# Nanobody mutations against a DUF3108 domain-containing protein

The target is a DUF3108 domain-containing protein from Saccharospirillaceae.

Target sequence: MKLISIGLLGLLLSTGSTAANWDLMGTARDPETGSLIYREFHRVNINSDNSKTRVVEYRDEDDELMVIKTLVTPEGRPYLPELEWDDRIQSSTIIGRFNEGIYQQRIDRPDGNTVERAQLSDLQNTVLDAGFDQYLQDRMTDIIDNGRIDFDFLSLGAGRTYAFTAQLQSLNDNTIEVRVAPRSAIIRFFVDPIDLVYDRETLALQRYQGITNFRRDGSIVNAIIEYEYLTNNSTEG

Starting nanobody, numbered sequentially along the chain: DVQLVESGGGLVQPGGSLRLSCAASESIFRGALMAWYRQGPGEQRELVAVISLSGKTLYADSVKGRFTISRDNAKNMVYLLMSNLRPEDTAVYYCNRLGYEPWGQGTQVTVSS

The predicted pose of the binder on its target:
């Protein structure tokens, strides 16, 4: 079964280094056993037109490459990156592009290809994949002040948006804890919430707990992902 | 491009049973949540039951205890076993990826006394 990502993958802007010098690493572990599931390695480069390219390599417990994800985030559209997802195990690709408010996704698999389209009306309040972390960081003052925010999440596999909430859970001296969940009671019955821990000073994502973009034996893999920042990176202006 | 086919509807007496089937393309079926909807004469389409990839289910109150949703992931099939049918269950029944286009043609179920 092919994974269609709803990703909170390496959600922080950083100044990038070469492939040998990653900007950050996420370590995903089973929430029950603590066993390593995978690592994700992120590198971000600023292009000449001020867009950003993020490359994420996903490697299994044997350090073998499973997926390469590439995100291109235009300066004027920070929450809706263009995406390439290269699944090297299943020999499939997803390519997502935006053109004048229309998102188009092409999915190429060994057994065939599909194309899906979505018309988007609220580009500033709709997020896709890695745009999720930037969106929450930008809205963190609102989350703290109001206790919650609502936003739309563009599902890559469904070609439509879903309503989500981000709810403040805890505001500690060093951390901000946020829970993200679908607003639909039907979907919440089937989909566990995502719990996030941010550094209070820098707004860097420290920990992600929830569903991942991967399946094992047909079931969605849940993980606790802890992030290590491999270069000095501050989100404080 | 035909991606959903519902079948198994028909005419049945009150108290009777029917089993509906839905064949879905893999692209639709891989979406994890599959559902049955129904639309009675002059009514809006309403949700009847939902099933996840792992087999977790949710039912509308009006059918709970009488209807059973199931799925066969190897065959990309979803089923609705309807028992103890009532005249108010008369509707066109649709299989769908929980609110996601496209919709199939549906299958008519008629419960007449």
């Amino acid at each position: 079964m092919k994974l269609i990502s709803i990703g909170l993958l390496g959600l922080l802007l950083s100044t990038g280094s070469t492939a040998a010098n990653w900007d950050l690493m996420g370590t995903a572990r089973d929430p029950e056993t603590g066993s390593l599931i995978y690592r994700e390695f992120h590198r971000v480069n600023i292009n000449s037109d001020n867009s950003k390219t993020r490359v994420v390599e996903y490697r299994d417990e044997d350090d073998e490459l499973m997926v390469i994800k590439t995100l291109v985030t235009p300066e004027g559209r920070p929450y809706l990156p263009e995406l390439e997802w290269d699944d090297r195990i299943q020999s499939s690709t997803i390519i997502g592009r935006f053109n004048e408010g229309i998102y188009q996704q092409r999915i190429d698999r060994p057994d065939g290809n599909t194309v899906e389209r979505a018309q988007l009306s609220d580009l500033q309040n709709t997020v896709l994949d890695a745009g999720f972390d930037q969106y929450l960081q930008d809205r963190m003052t609102d989350i703290i002040d109001n206790g919650r925010i609502d936003f739309d999440f563009l599902s890559l596999g469904a070609g439509r948006t879903y309503a989500f909430t981000a709810q403040l859970q805890s505001l500690n001296d060093n951390t901000i804890e946020v829970r993200v969940a679908p607003r639909s009671a039907i979907i919440r019955f089937f989909v566990d919430p995502i719990d996030l821990v941010y550094d209070r000073e820098t707004l860097a994502l420290q920990r992600y707990q929830g569903i991942t973009n991967f399946r094992r034996d047909g079931s969605i893999v849940n993980a606790i992902i802890e992030y290590e920042y491999l270069t000095n990176n501050s989100t404080e202006g | 491009d035909v991606q959903l086919v519902e079948s198994g509807g028909g005419l049945v007496q009150p108290g009777g049973s029917l089993r509906l089937s839905c064949a879905a393309s893999e692209s639709i079926f891989r979406g994890a949540l599959m559902a049955w909807y129904r639309q009675g004469p002059g009514e809006q389409r309403e949700l009847v039951a939902v099933i996840s990839l792992s087999g977790k289910t949710l039912y509308a109150d009006s059918v709970k205890g009488r209807f059973t949703i199931s799925r066969d992931n190897a065959k990309n099939m979803v089923y609705l076993l309807m028992s103890n049918l009532r005249p108010e269950d008369t509707a066109v029944y649709y299989c769908n990826r929980l609110g996601y286009e496209p919709w199939g043609q549906g299958t008519q179920v008629t419960v007449s006394s």

All structures and outcomes here come from computation, and none has been measured in the lab.

## CDR2 and the target's hydrophobic helix

Round 1 makes A32P+L58K in the starting nanobody, and the pair is predicted to impair binding severely. Binder Leu58, in CDR2, normally rests against Ile186, Phe189 and Phe190 on a target helix, while Ala32 in CDR1 has no lasting contact. The mutant has no reliable placement on the target. Lysine's charge probably suits that greasy patch poorly, though proline could also distort CDR1.

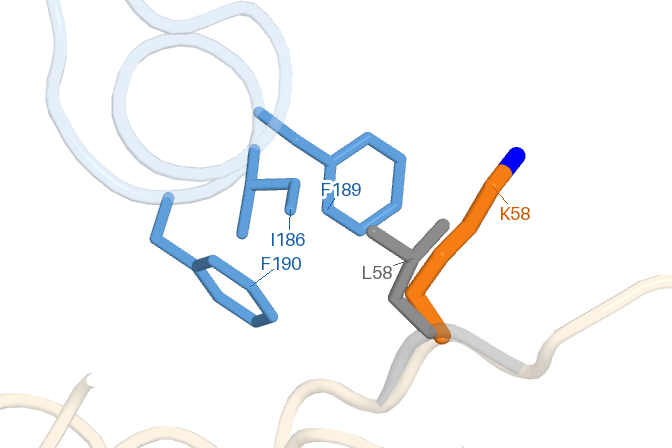
L58K overlaid on the parent pose by target Ile186, Phe189 and Phe190, with the old side chain gray, the new one orange and target residues blue. These views use one predicted model apiece and draw its polar contacts as dashes; the description keeps to bonds found in a majority of the models.

Round 2 tries S52Y+L53F+K56N, which the calculation strongly disfavors. In the parent sequence, CDR2's Ser52 sits against target Phe190, and Leu53 grazes target Arg215 and Gly218. Binder Lys56 both lies against the two phenylalanines and hydrogen-bonds to the Phe189 backbone. No convincing pose remains, perhaps because tyrosine crowds the serine's spot or asparagine lacks lysine's reach.

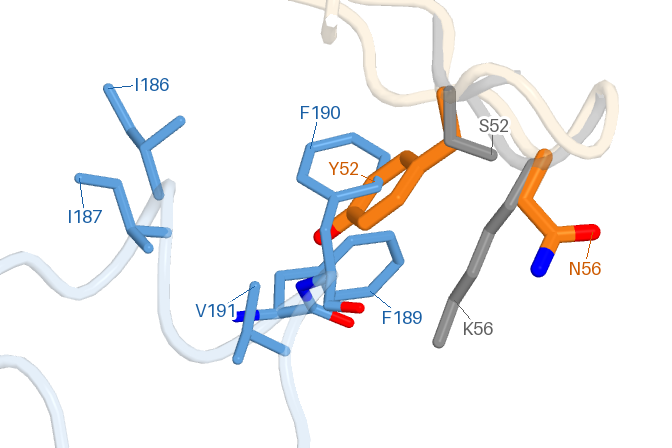
S52Y and K56N overlaid on the parent pose near target Ile186, Ile187, Phe189 and Phe190.

With E26L+K56F in round 3, the nanobody is much less likely to bind, by the model. Its Glu26, in CDR1, has no steady partner at this stage, which points suspicion at position 56. Phenylalanine might seem a match for target Phe189 and Phe190, but its ring cannot supply lysine's hydrogen bond. The model cannot settle on a complex.

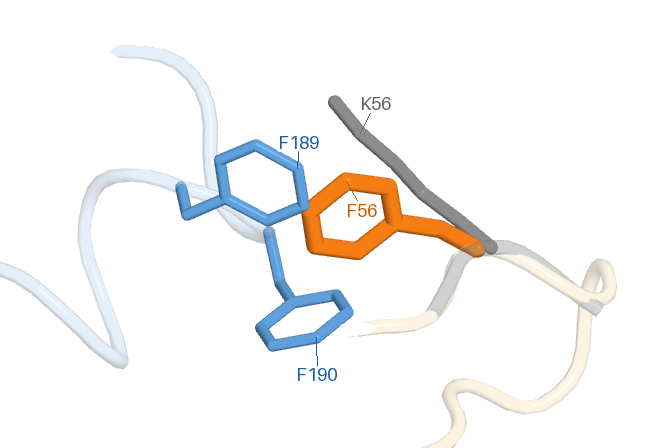
K56F overlaid on the parent pose beside target Phe189 and Phe190.

Round 4, L33A+L58F, is predicted to weaken binding greatly. Both binder leucines touch target Phe190, with Leu33 reaching it from CDR1, and the docking becomes uncertain without them. Alanine may leave a gap, and a rigid ring may fit poorly where Leu58 was.

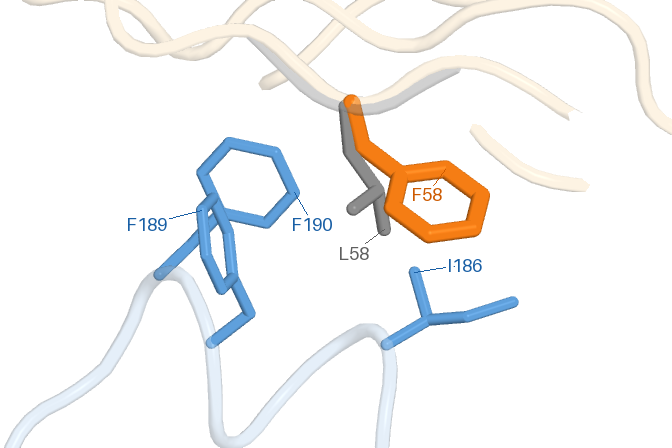
L58F overlaid on the parent pose against target Ile186, Phe189 and Phe190.

In round 5, K56W+Y100D is heavily disfavored by the calculation. Tryptophan replaces the lysine that grips the target helix, and aspartate replaces a CDR3 tyrosine lying against target Arg160. There is no dependable pose to inspect. Since an acid is a reasonable neighbor for arginine, losing Lys56 seems the likelier cause.

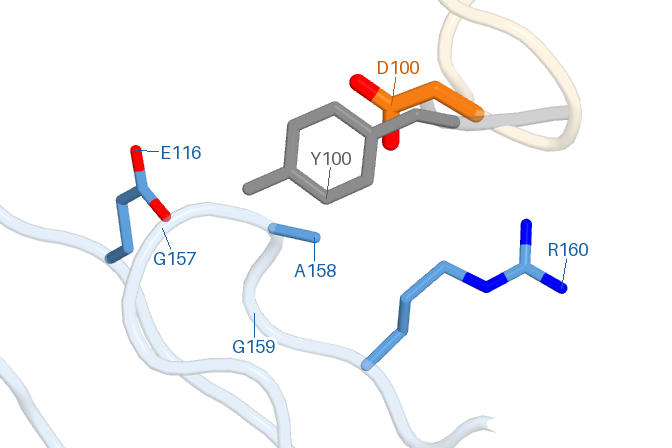
Y100D overlaid on the parent pose near target Glu116, Gly157, Ala158 and Arg160.

K56L+L98I, in round 6, leaves the nanobody far less likely to bind, by the model, and its position unresolved. Leucine keeps some of Lys56's hydrocarbon character but lacks the amine that can bond to the target backbone. Isoleucine also reshapes CDR3's Leu98, which contacts target Ile186 and Ile187, so either mutation could contribute.

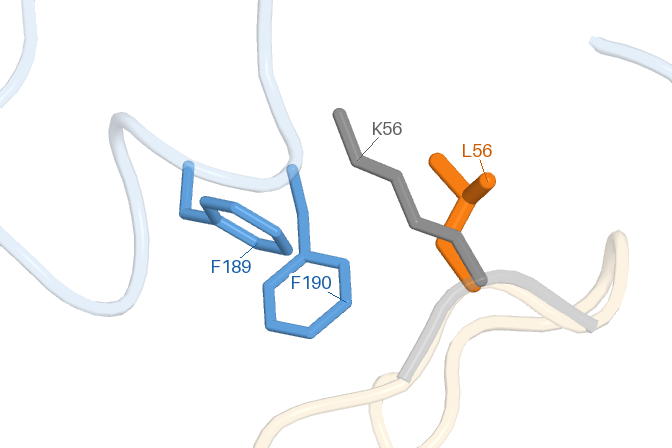
K56L overlaid on the parent pose next to target Phe189 and Phe190.

Round 7 tests T57V+L58I, and predicted binding falls sharply. Binder Thr57 only brushes target Phe189 and Phe190, whereas Leu58 is firmly seated on them. Both swaps are conservative, yet no credible pose emerges. Isoleucine branches closer to the backbone than leucine does, so shape may matter at 58 as well as hydrophobicity.

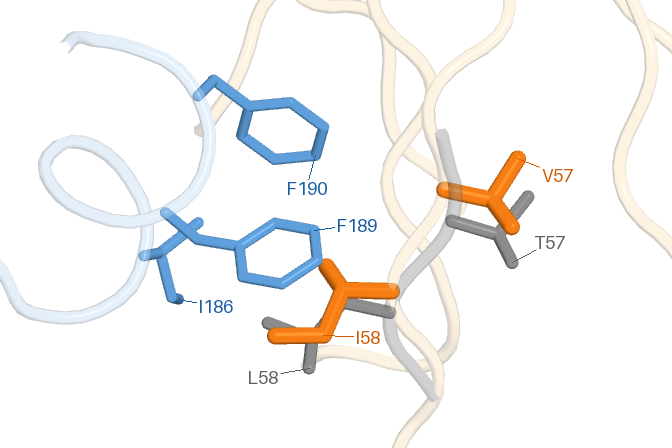
L58I and T57V near target Ile186, Phe189 and Phe190.

## CDR3 and the surface around target Arg160

The calculation strongly disfavors round 8's L98F+G99R and finds no trustworthy complex. A phenyl ring may be too big for binder Leu98's place against target Ile186 and Ile187. Neighboring Gly99 lightly touches target Arg160, so an arginine there could also bring two positive charges together.

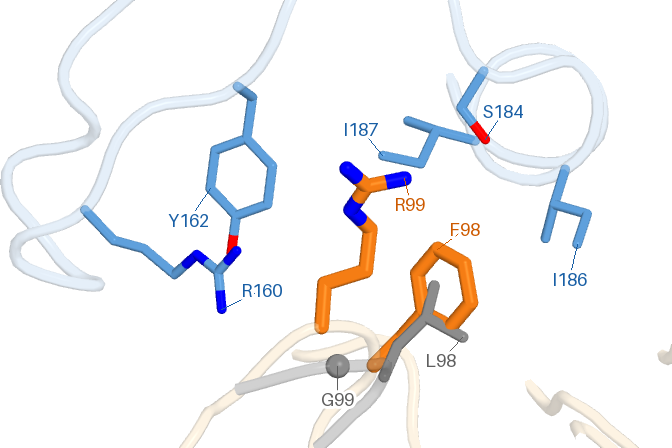
L98F and G99R near target Arg160, Ser184, Ile186 and Ile187.

Round 9 combines T57M+G99W and is predicted to impair binding, though less drastically. Both original binder residues are marginal contacts, Thr57 with the target's phenylalanines and Gly99 with its Arg160. The mutant's placement is uncertain, and the old contacts say little about why, although tryptophan is a lot of bulk to add at a glycine.

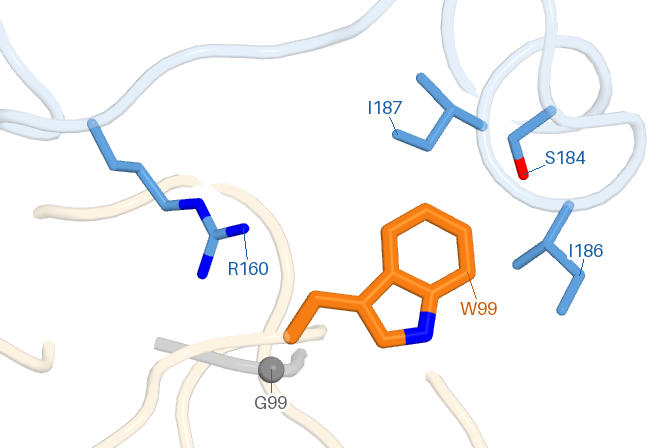
G99W beside target Arg160, Ser184, Ile186 and Ile187.

L58Q+R97V in round 10 makes the nanobody much less likely to bind, by the model. Glutamine puts a polar amide where Leu58 meets the target's hydrophobic helix, which is a plausible reason that no clear pose survives. CDR3's Arg97 has no persistent target contact here, but could help shape its loop. The parent sequence is still the starting one.

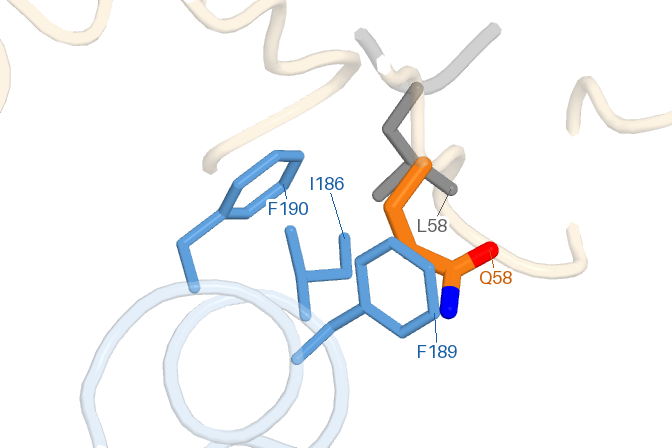
L58Q facing target Ile186, Phe189 and Phe190.

Round 11 brings L53D+Y100D, which is predicted to improve binding and becomes the parent sequence. Binder Asp100 keeps tyrosine's packing on target Arg160 and adds a salt bridge to it. Asp53 only skims target Arg215, much as leucine did, and loses the faint touch on Gly218. Both acids sit near arginines, so charge complementarity is a likely explanation. The result also supports blaming K56W for round 5.

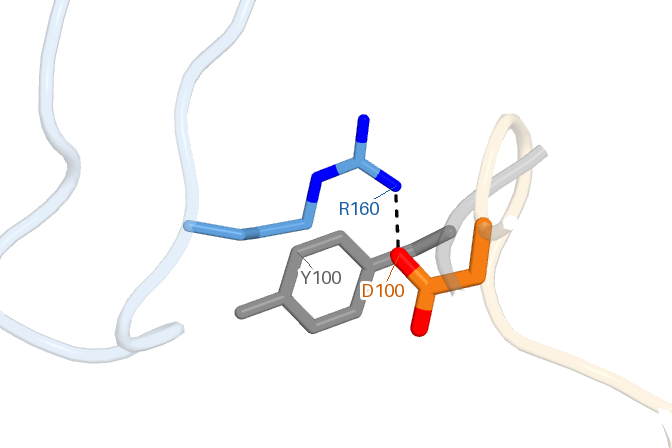
Y100D beside target Arg160, with the earlier binder overlaid on the new pose.

G31N+G99D, in round 12, is favored by the calculation, and both mutations carry forward. Asn31 gives CDR1 a hydrogen bond to target Arg215, where glycine had no regular contact. Binder position 99 has a backbone hydrogen bond to target Arg160 in this parent sequence, and aspartate preserves it. The gain could come from the new bond, from extra negative charge near Arg160, or from both.

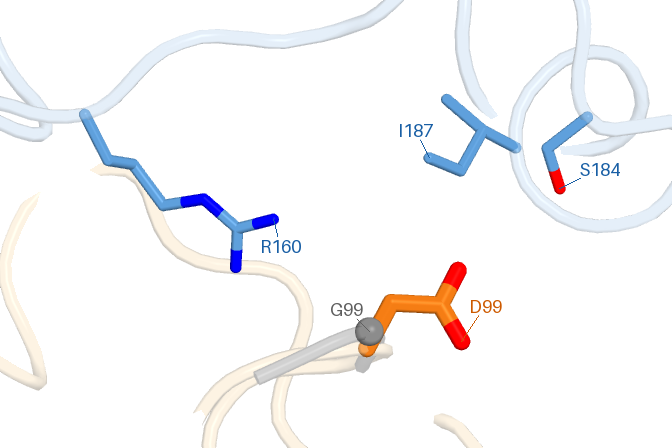
G99D near target Arg160, Ser184 and Ile187.

## CDR1 and the target strand at Arg117

Round 13 introduces R30L+T57I+L98V, and the nanobody is far more likely to bind, by the model. Binder Arg30 had a salt bridge with target Glu116 but sat close to the like-charged Arg109. Leucine gives up both and lies against target Arg117, probably using its hydrocarbon stem. Ile57 remains a glancing contact with the phenylalanines, and Val98 retains both the packing on target Ile186 and Ile187 and a backbone hydrogen bond to Arg160.

Other contacts shift too. Binder Ser27 now packs on target Arg117, Asn31 trades Arg215 for the backbone of target Gly157, and Asp99 gains a hydrogen bond to target Ser184. Asp100 loses its salt bridge. Relieving repulsion may let CDR1 settle, but no single mutation can take the credit. All three join the parent sequence.

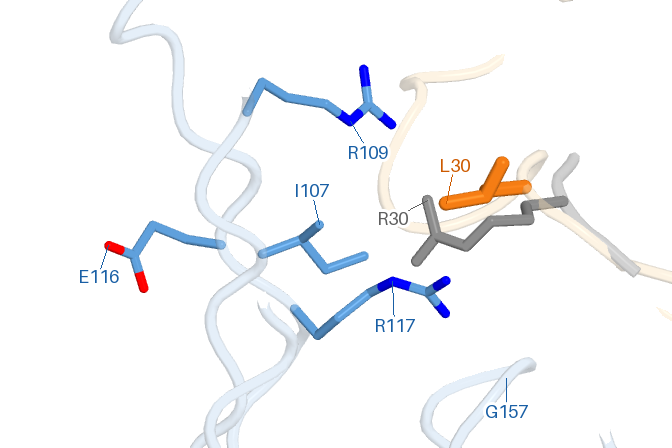
R30L among target Ile107, Arg109, Glu116, Arg117 and Gly157.

For S27T+L30T+N31K in round 14, the prediction is a large loss of binding. Binder Thr27 loses serine's packing and backbone hydrogen bond with target Arg117, merely brushing Glu116 and Ala158. Thr30 makes no stable contact. Lys31 gives up the bond to target Gly157 and just reaches Arg215, another positive charge. CDR1 appears to lose its hold, and the parent sequence stays.

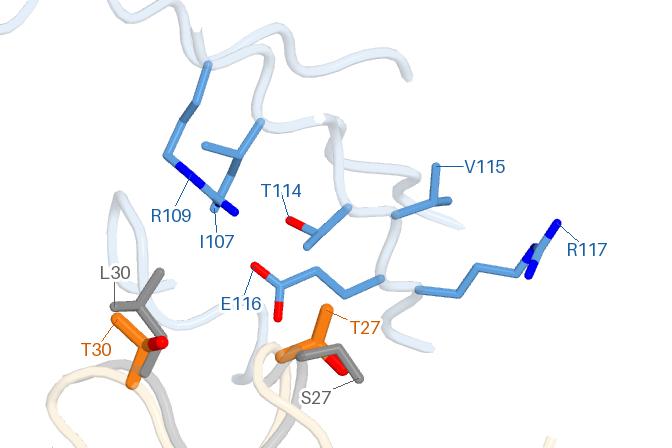
L30T and S27T near target Arg109, Val115, Glu116 and Arg117.

## The helix face and its surroundings

Round 15, S27Y+L58Y, is strongly disfavored by the calculation. Binder Tyr27 packs on target Ala118 in place of serine's contacts with Arg117. Tyr58 touches target Ile186 as well as the two phenylalanines that leucine covers in this parent sequence. However, binder Leu33 loses target Ile187, and Val98 loses Ile186. The larger rings may push the nanobody out of its close fit.

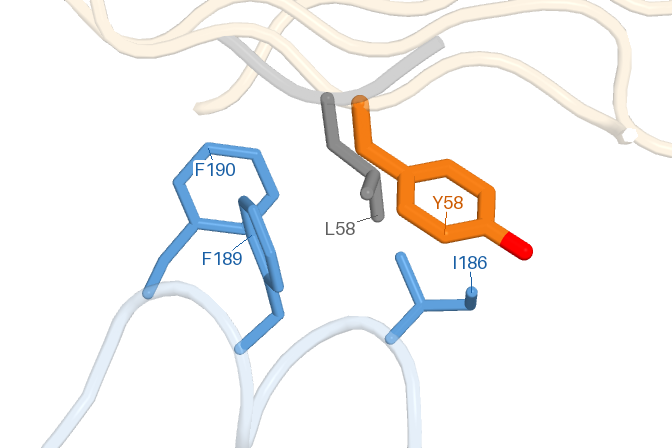
L58Y against target Ile186, Phe189 and Phe190.

In round 16, L33V+S54L+L58R is predicted to impair binding greatly. Binder Val33 still meets target Ile187 and Phe190, and Arg58 still meets both phenylalanines. In CDR2, Leu54 extends serine's contact with target Ser219 to Arg215, Gly218 and Ile220, while Val50 picks up Ile186. Against that, binder Ser27 no longer packs on Arg117, nor Lys56 on Phe189. Those losses and a charge on the hydrophobic patch may outweigh the added contact.

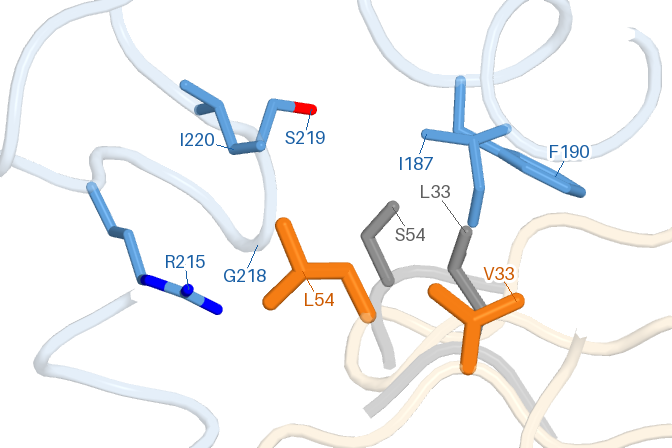
S54L and L33V with target Ile187, Phe190, Arg215, Gly218, Ser219 and Ile220.

## The whole interface

The best design is the one from round 13, carrying R30L+G31N+L53D+T57I+L98V+G99D+Y100D. It has a confidently modelled interface and is far more likely to bind than the start, by the model.

Final sequence: DVQLVESGGGLVQPGGSLRLSCAASESIFLNALMAWYRQGPGEQRELVAVISDSGKILYADSVKGRFTISRDNAKNMVYLLMSNLRPEDTAVYYCNRVDDEPWGQGTQVTVSS

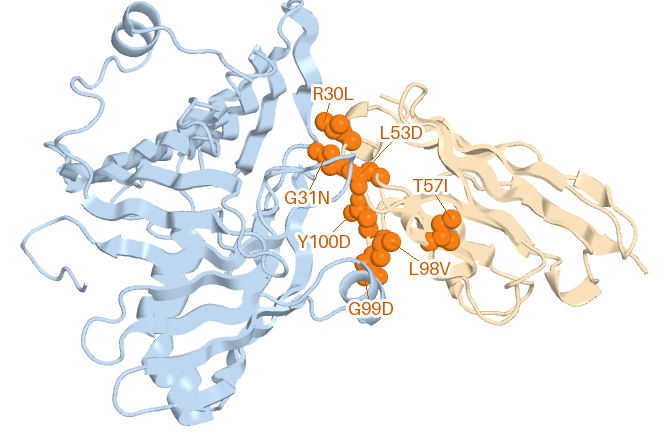
The final complex, with the target pale blue, the binder pale orange and side chains that differ from the start as orange spheres.

The predictions favor a closely fitted, mostly aliphatic surface over target Ile186, Ile187, Phe189 and Phe190. Binder Leu33, framework Leu47, Val50, Ser52, Leu58 and Val98 provide it, and Lys56 adds packing and a hydrogen bond to the target backbone. Every variant replacing Lys56 or Leu58 is disfavored, although each carries other mutations too.

Around that core, the predictions favor acids and hydrogen-bonding groups facing the target's arginines and loops. In the final model, binder Glu26 forms a salt bridge with target Arg109, and Asp53 forms one with Arg215. Binder Val98, Asp99 and Asp100 gather at target Arg160, as does Arg97, which bonds to the target's Ala158 backbone despite the like charges nearby. CDR1 does best with a small Ser27 and a nonpolar Leu30 against target Arg117, plus Asn31 bonding to the Gly157 backbone.

The calculations argue against new aromatic bulk or charge on the helix face, against added positive residues near the target's arginines, and against pursuing extra contacts at the cost of existing ones.